Engineer: The target is a DUF4222 domain-containing protein from Gammaproteobacteria.

Target sequence: MKTRKDVFIEGDILASRHPGEANQPFCIHRVRFSNGKYAIIRAATGRCFIPGEMIQRQGNEWFYNHVKIRLLGFEYLDEKESARQFIECF

Starting minibinder: SALLREYVRRAVKIRQFRNGLEELKSLPGLSEAQYREALKNIVYGNNPGDENGEVEYSLAERRRVRAEAKRMSLAELLRVIAEAFRAQ

Predicted starting complex, target first:
Amino acid sequence: MKTRKDVFIEGDILASRHPGEANQPFCIHRVRFSNGKYAIIRAATGRCFIPGEMIQRQGNEWFYNHVKIRLLGFEYLDEKESARQFIECF
Amino acid sequence: SALLREYVRRAVKIRQFRNGLEELKSLPGLSEAQYREALKNIVYGNNPGDENGEVEYSLAERRRVRAEAKRMSLAELLRVIAEAFRAQ
């Protein structure tokens, strides 16, 4: 059977922000993947990404600059909903 | 409340949810309020349908889960997560 784990995709960080208060323990990012999907990802403060950076996904593992990383959250969304949640999320 | 419990029951089975918890445990110096906010964001920021294949949650259902999780105390949220792990 086919598995999700052998898919390798690259995600372009389109936008990044802290939701609500500046001392929130995470950042929210809107991401566009090479397979055409969009996502909202959440990463801990101090491990946030900036627009123009790239991350990679292979199966259920995440990478940045060839180093394995962990995310707090990840959710695929369509283009419209990812934009809406990025603005409204908290 | 039944939707949230079912959602969390499925969520604890996916790798991304567990990785989120591990990342949260690695963060030093969080206040109780910050821990609660991060934990809520692990719950509603990870769609178990993305990994579990057999169940898709509608946008409306996911918004309901978010609304419920936003209103929960830390103790309540930890209890729901703990129950979900025991049900595995």

All structures and binding effects here are computed, not measured.

The first step is Q34R/R66Y. Binder Q34 hydrogen-bonds to the target's N23 backbone and rests on P25, while binder R66 salt-bridges to target E75 and hydrogen-bonds to Q85. Is this predicted to help or hurt?

Analyst: It hurts badly, leaving no reliable pose. Tyrosine cannot keep the salt bridge, and arginine may fit poorly beside target P25, but either swap could be responsible.

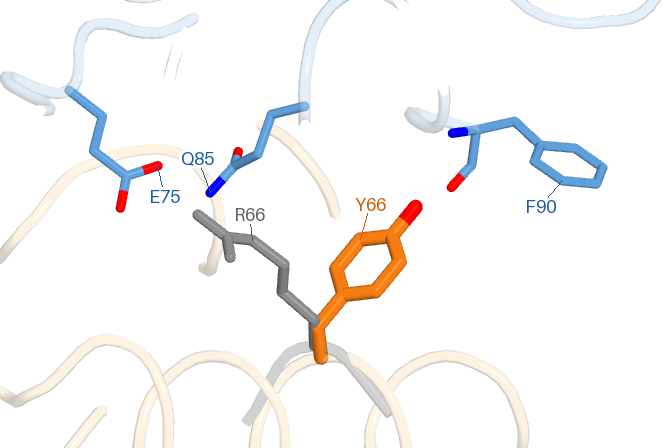
R66Y near target E75, Q85 and F90, with the old side chain gray, the new one orange and target residues blue. These views use one predicted model apiece and draw its polar contacts as dashes; the discussion ignores those that don't recur across predictions.

Engineer: Back on the starting design, N46I changes a loop asparagine that hydrogen-bonds to the backbone of target L72 and F74 and lies against G73. Is that favourable?

Analyst: Strongly unfavourable in the prediction, with no dependable pose. Isoleucine has no amide, so it probably leaves the target strand's backbone groups without partners.

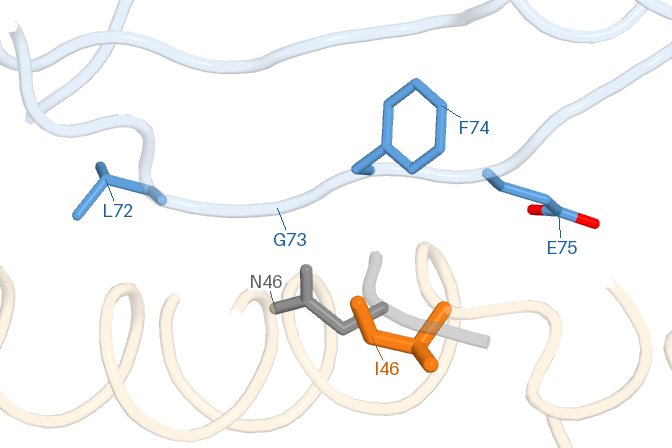
N46I beside target L72, G73, F74 and E75.

Engineer: In binder helix 2, N19 only grazes target N60, R70 and L71. What does N19I do to predicted affinity?

Analyst: It lowers it. I19 leans on target R70 and binder L30 reaches target P25, but binder N46 loses its hydrogen bond to the target's L72 backbone. That polar bond may be worth more than the added packing.

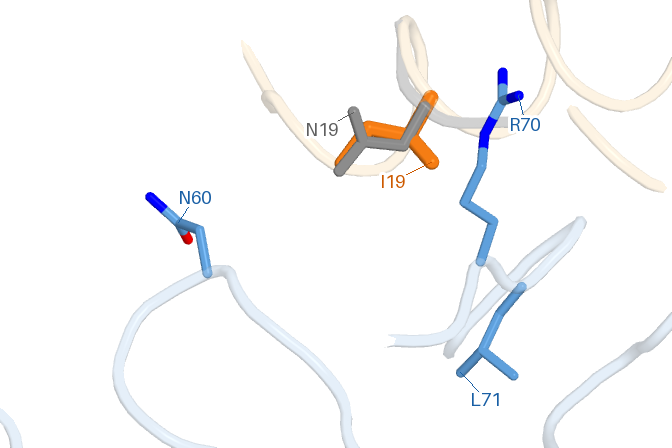
N19I with target N60, R70 and L71.

Engineer: Y44, in binder helix 3, brushes target R42, E75 and F90. Following Y44W, how does the binder compare with the running best?

Analyst: It is predicted to bind worse. W44 merely skims target E75, and binder N46 slips off target G73. The larger ring may disturb the neighbouring loop without gaining anything.

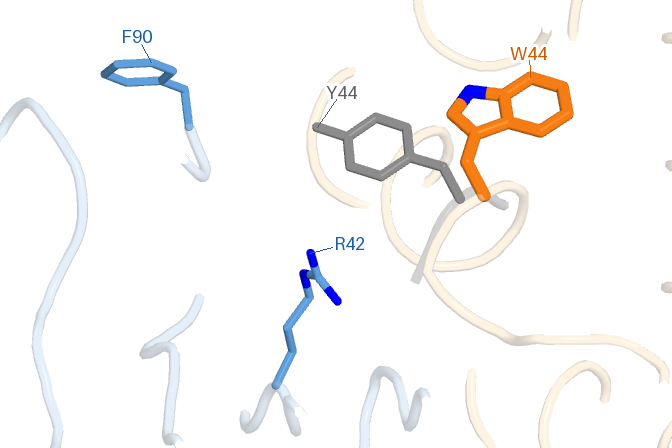
Y44W near target R42 and F90.

Engineer: Explain what D50T/E51A does. In the binder's loop, D50 has no lasting target contact and E51 only just reaches target R57.

Analyst: It impairs predicted binding, and the pose becomes uncertain. Such faint contacts don't explain that, though losing negative charge near target R57 could contribute.

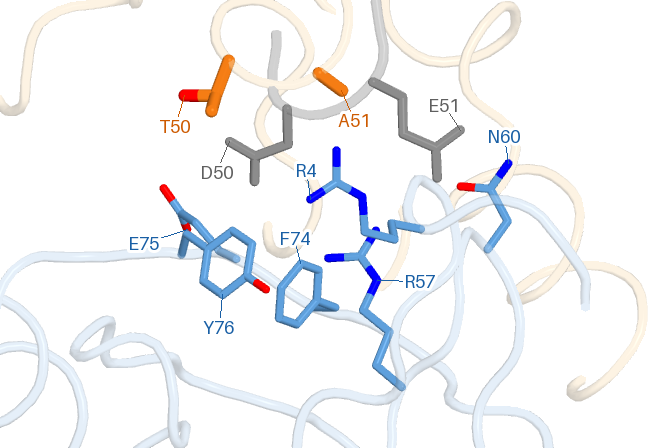
D50T/E51A with target R57, N60, F74 and Y76.

Engineer: How would N41F/R63K change engagement? Binder N41, in helix 3, sits against target F26 and R42 and hydrogen-bonds to the latter. Binder R63, in helix 4, pairs with target E81, close to the like-charged R84.

Analyst: It weakens modelled engagement. K63 keeps the salt bridge, while F41 retains only packing against target R42. Binder L30 gains target P25, but binder Q16, E23 and N46 lose packing on target F74, R70 and G73 respectively. I suspect the bulky ring, though neither swap is isolated.

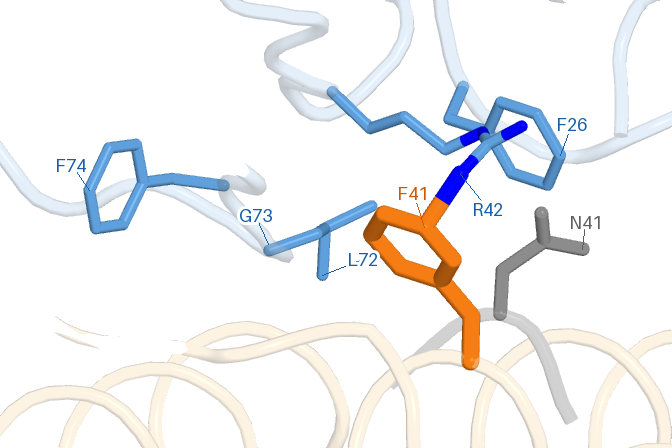
N41F among target F26, R42, L72 and F74.

Engineer: Next is I42V/G45S. Binder I42, in helix 3, touches target L72, and G45 in the following loop makes a backbone-to-backbone hydrogen bond with target F74. Help or hurt?

Analyst: It is predicted to help, and becomes the running best. V42 still meets target L72, and S45 keeps the backbone bond while adding contact with target R42. Serine may fill a small gap, but the valine could share the credit.

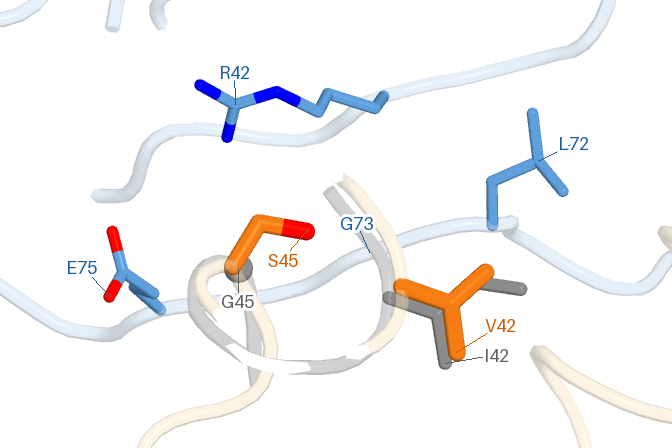
I42V/G45S with target R42, L72, G73 and E75.

Engineer: On that design, is E23D/R66Q favourable? Binder E23, in helix 2, lies against target R47, R70 and L72 and salt-bridges to both arginines. Binder R66 now rests on target F90.

Analyst: It is predicted to be very unfavourable, and no trustworthy pose emerges. Aspartate keeps the charge but may be too short to reach the arginines. Losing the binder's arginine could also matter.

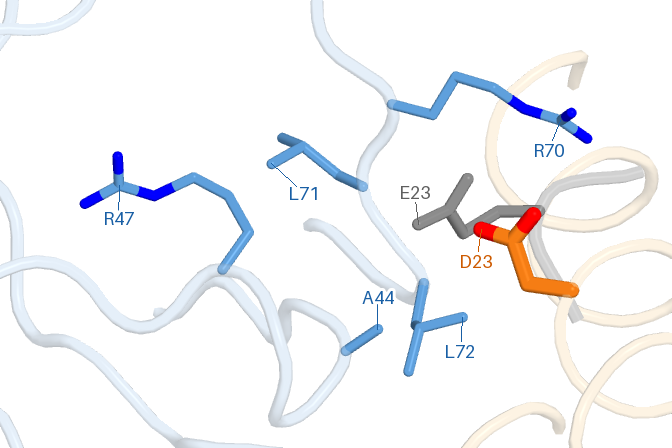
E23D facing target A44, R47, R70 and L72.

Engineer: What does E23L/L24H do to affinity? It replaces that same glutamate and its binder neighbour L24, which hardly reaches target L72.

Analyst: Predicted affinity falls sharply, with no settled pose. Leucine cannot pair with the target's arginines, a likely cause, although the histidine may add harm of its own.

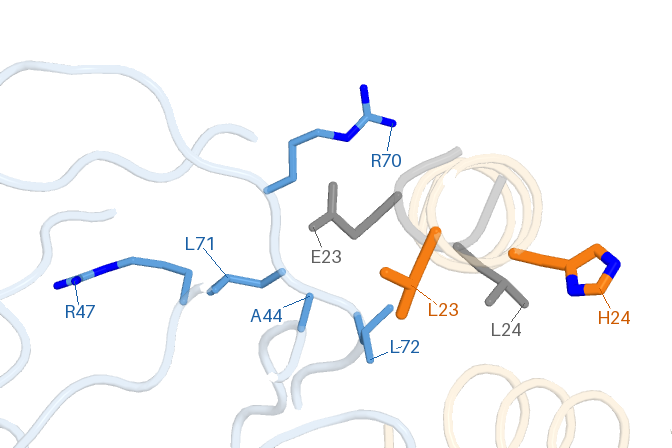
E23L/L24H near target R47, R70 and L72.

Engineer: Binder N46 still bonds to the backbone of target L72 and F74. Following N46F, how does the binder compare with the running best?

Analyst: It is expected to bind far worse, and cannot be placed with confidence. An aromatic ring fares like isoleucine, suggesting that this site needs hydrogen bonding more than hydrophobic bulk.

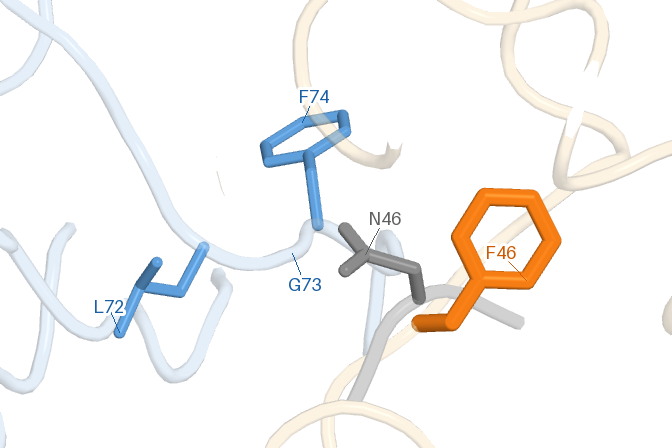
N46F beside target L72, G73 and F74.

Engineer: Explain what E51P does. In the running best, this binder loop glutamate lies against target N60.

Analyst: It impairs predicted binding. P51 makes no persistent contact, and binder D50 loses the hydrogen bond it has by now formed to the target's Y76 backbone. Proline may bend the loop, and, like the earlier alanine, it removes a negative charge.

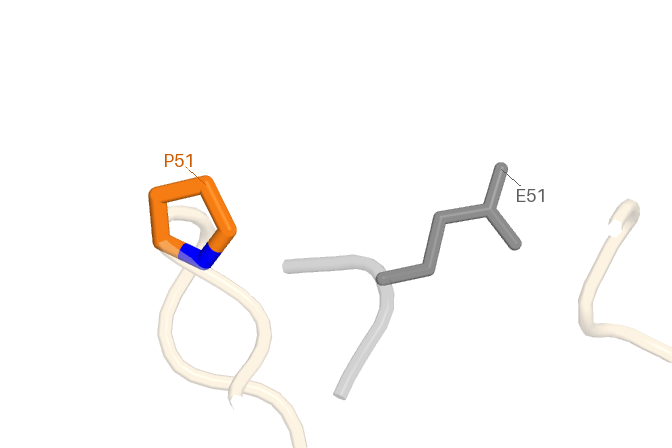
E51P, with no target residue near enough to be drawn.

Engineer: G20, in binder helix 2, makes only glancing contact with target L71 and L72. How would G20A change engagement?

Analyst: It strengthens computed engagement and is carried forward. A20 nestles against target L72, while binder Q34 and A38 gain packing on target N23 and P25 respectively. The methyl group probably fills a hydrophobic gap, and alanine generally steadies a helix better than glycine.

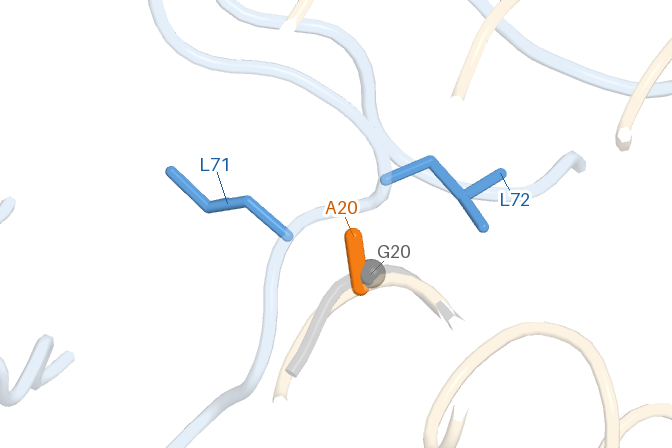
G20A next to target L71 and L72.

Engineer: Does E23M/Q34Y help or hurt that design? Binder E23 salt-bridges to target R47 and R70 and touches L72. Binder Q34, in helix 3, rests on target N23 and P25.

Analyst: It hurts greatly in the prediction, giving no credible pose. Methionine has the length but not the charge, which again points to the salt bridges. Tyrosine might also crowd its site.

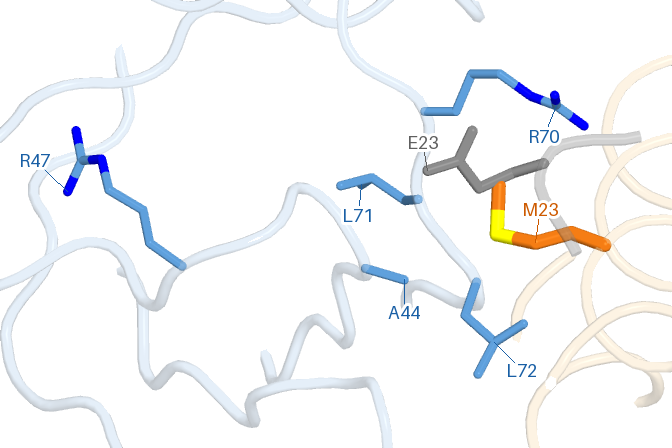
E23M with target A44, R47, R70 and L72.

Engineer: Is L27F/S45G favourable? Binder L27, in a loop, touches target A44, while binder S45 touches target R42 and bonds to the F74 backbone.

Analyst: Strongly unfavourable, as modelled. F27 still meets target A44, and G45 keeps the backbone bond but loses target R42. Binder Q16 also loses its hydrogen bond to target W62, and binder E23 loses the target's R47 salt bridge and L72 contact. The ring may shift helix 2, but its effect can't be separated from removing the serine.

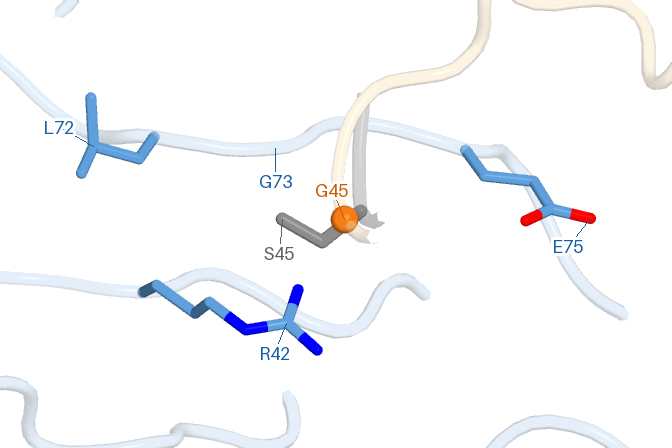
S45G near target R42, L72, G73 and E75.

Engineer: What does R10H/N19D do to affinity? R10, in binder helix 1, has no regular target contact, and binder N19 skims target N60 and R70.

Analyst: It raises predicted affinity, giving a new running best. H10 stays clear of the target, while D19 lies against target R70. Binder R15 gains a salt bridge to target E61, and binder E22 and D50 gain contact with target R70 and F74 respectively. Isoleucine at 19 also reached that arginine, so negative charge may be the difference, though histidine's share is unknown.

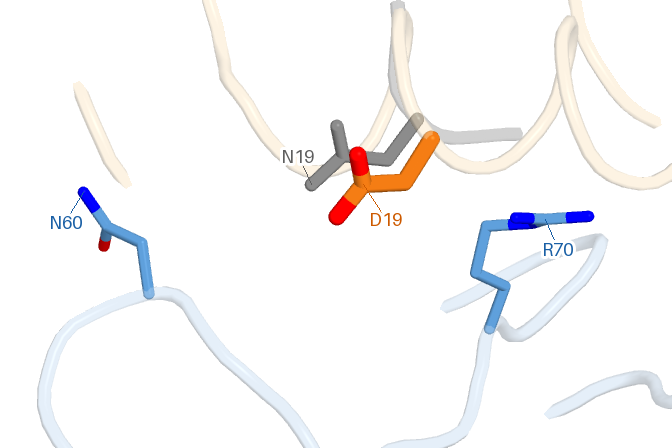
N19D with target N60 and R70.

Engineer: Binder E23 now touches target R70 and L72, with its salt bridge going to R70. Following E23L alone, how does the binder compare with the running best?

Analyst: It is predicted to bind far worse, with no convincing pose. This isolates the position: even with binder D19 nearby, the glutamate appears necessary, probably for its charge and reach together.

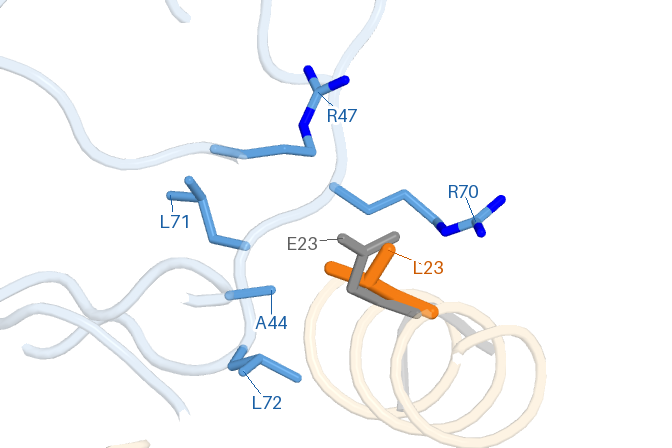
E23L facing target R47, R70 and L72.

Engineer: Explain what R15P/Q16H does in helix 2. Binder R15 touches target N60 and salt-bridges to E61, near the like-charged K68. Binder Q16 hydrogen-bonds to target W62 and the L71 backbone, and rests on F74.

Analyst: It severely impairs predicted binding. P15 still touches target N60 and H16 target F74, but the salt bridge and hydrogen bonds vanish. Binder D19 and E22 leave target R70, and binder D50 leaves target F74. Proline may distort the helix, and histidine may not reproduce glutamine's bonding geometry.

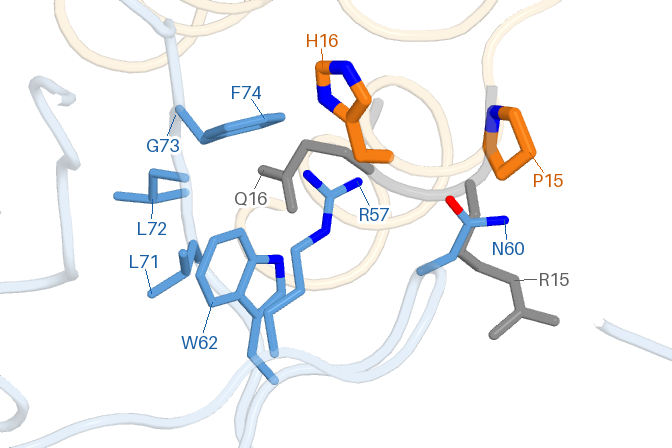
R15P/Q16H with target N60, W62, L71 and F74.

Engineer: Which design comes out best overall?

Analyst: The one carrying R10H/N19D/G20A/I42V/G45S. It is predicted to bind far better than the start, with a confidently modelled interface.

Its sequence is: SALLREYVRHAVKIRQFRDALEELKSLPGLSEAQYREALKNVVYSNNPGDENGEVEYSLAERRRVRAEAKRMSLAELLRVIAEAFRAQ

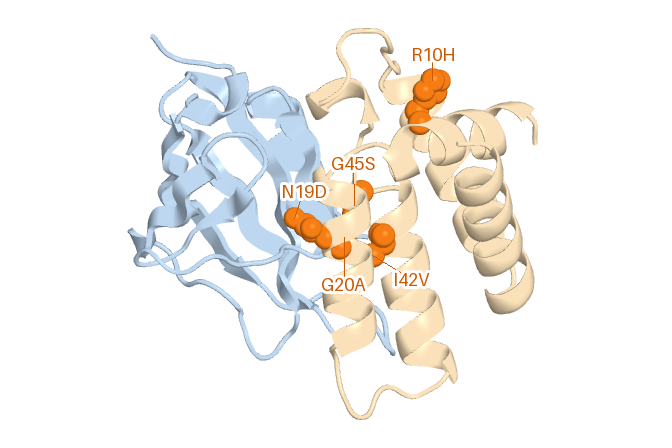
The final complex, with the target pale blue, the binder pale orange and side chains that differ from the start as orange spheres.

Engineer: So what does this target want from a binder?

Analyst: The predictions favour polar partners along the target's stretch from R70 to Y76. The clearest needs are binder N46, whose amide bonds to the backbone there, and binder E23, a long acidic side chain facing target R70. Small residues suit the gaps: binder A20 against target L72 and, less certainly, binder S45 against target R42. Binder D19 seems to suit target R70 too.

On less direct evidence, they favour keeping binder Q16 and N41 for hydrogen bonds, L27 and Q34 for packing, and an acidic loop at D50 and E51. Binder R15, R62 and R63 pair with target E61, E75 and E81 respectively, while binder R66 meets target Q85 and F90.

They argue against hydrophobic swaps at binder 19, 23 and 46, tryptophan at 44 and proline at 51. Proline at binder 15 and aromatic rings at 27, 34, 41 and 66 also look risky, though each appears only alongside another swap.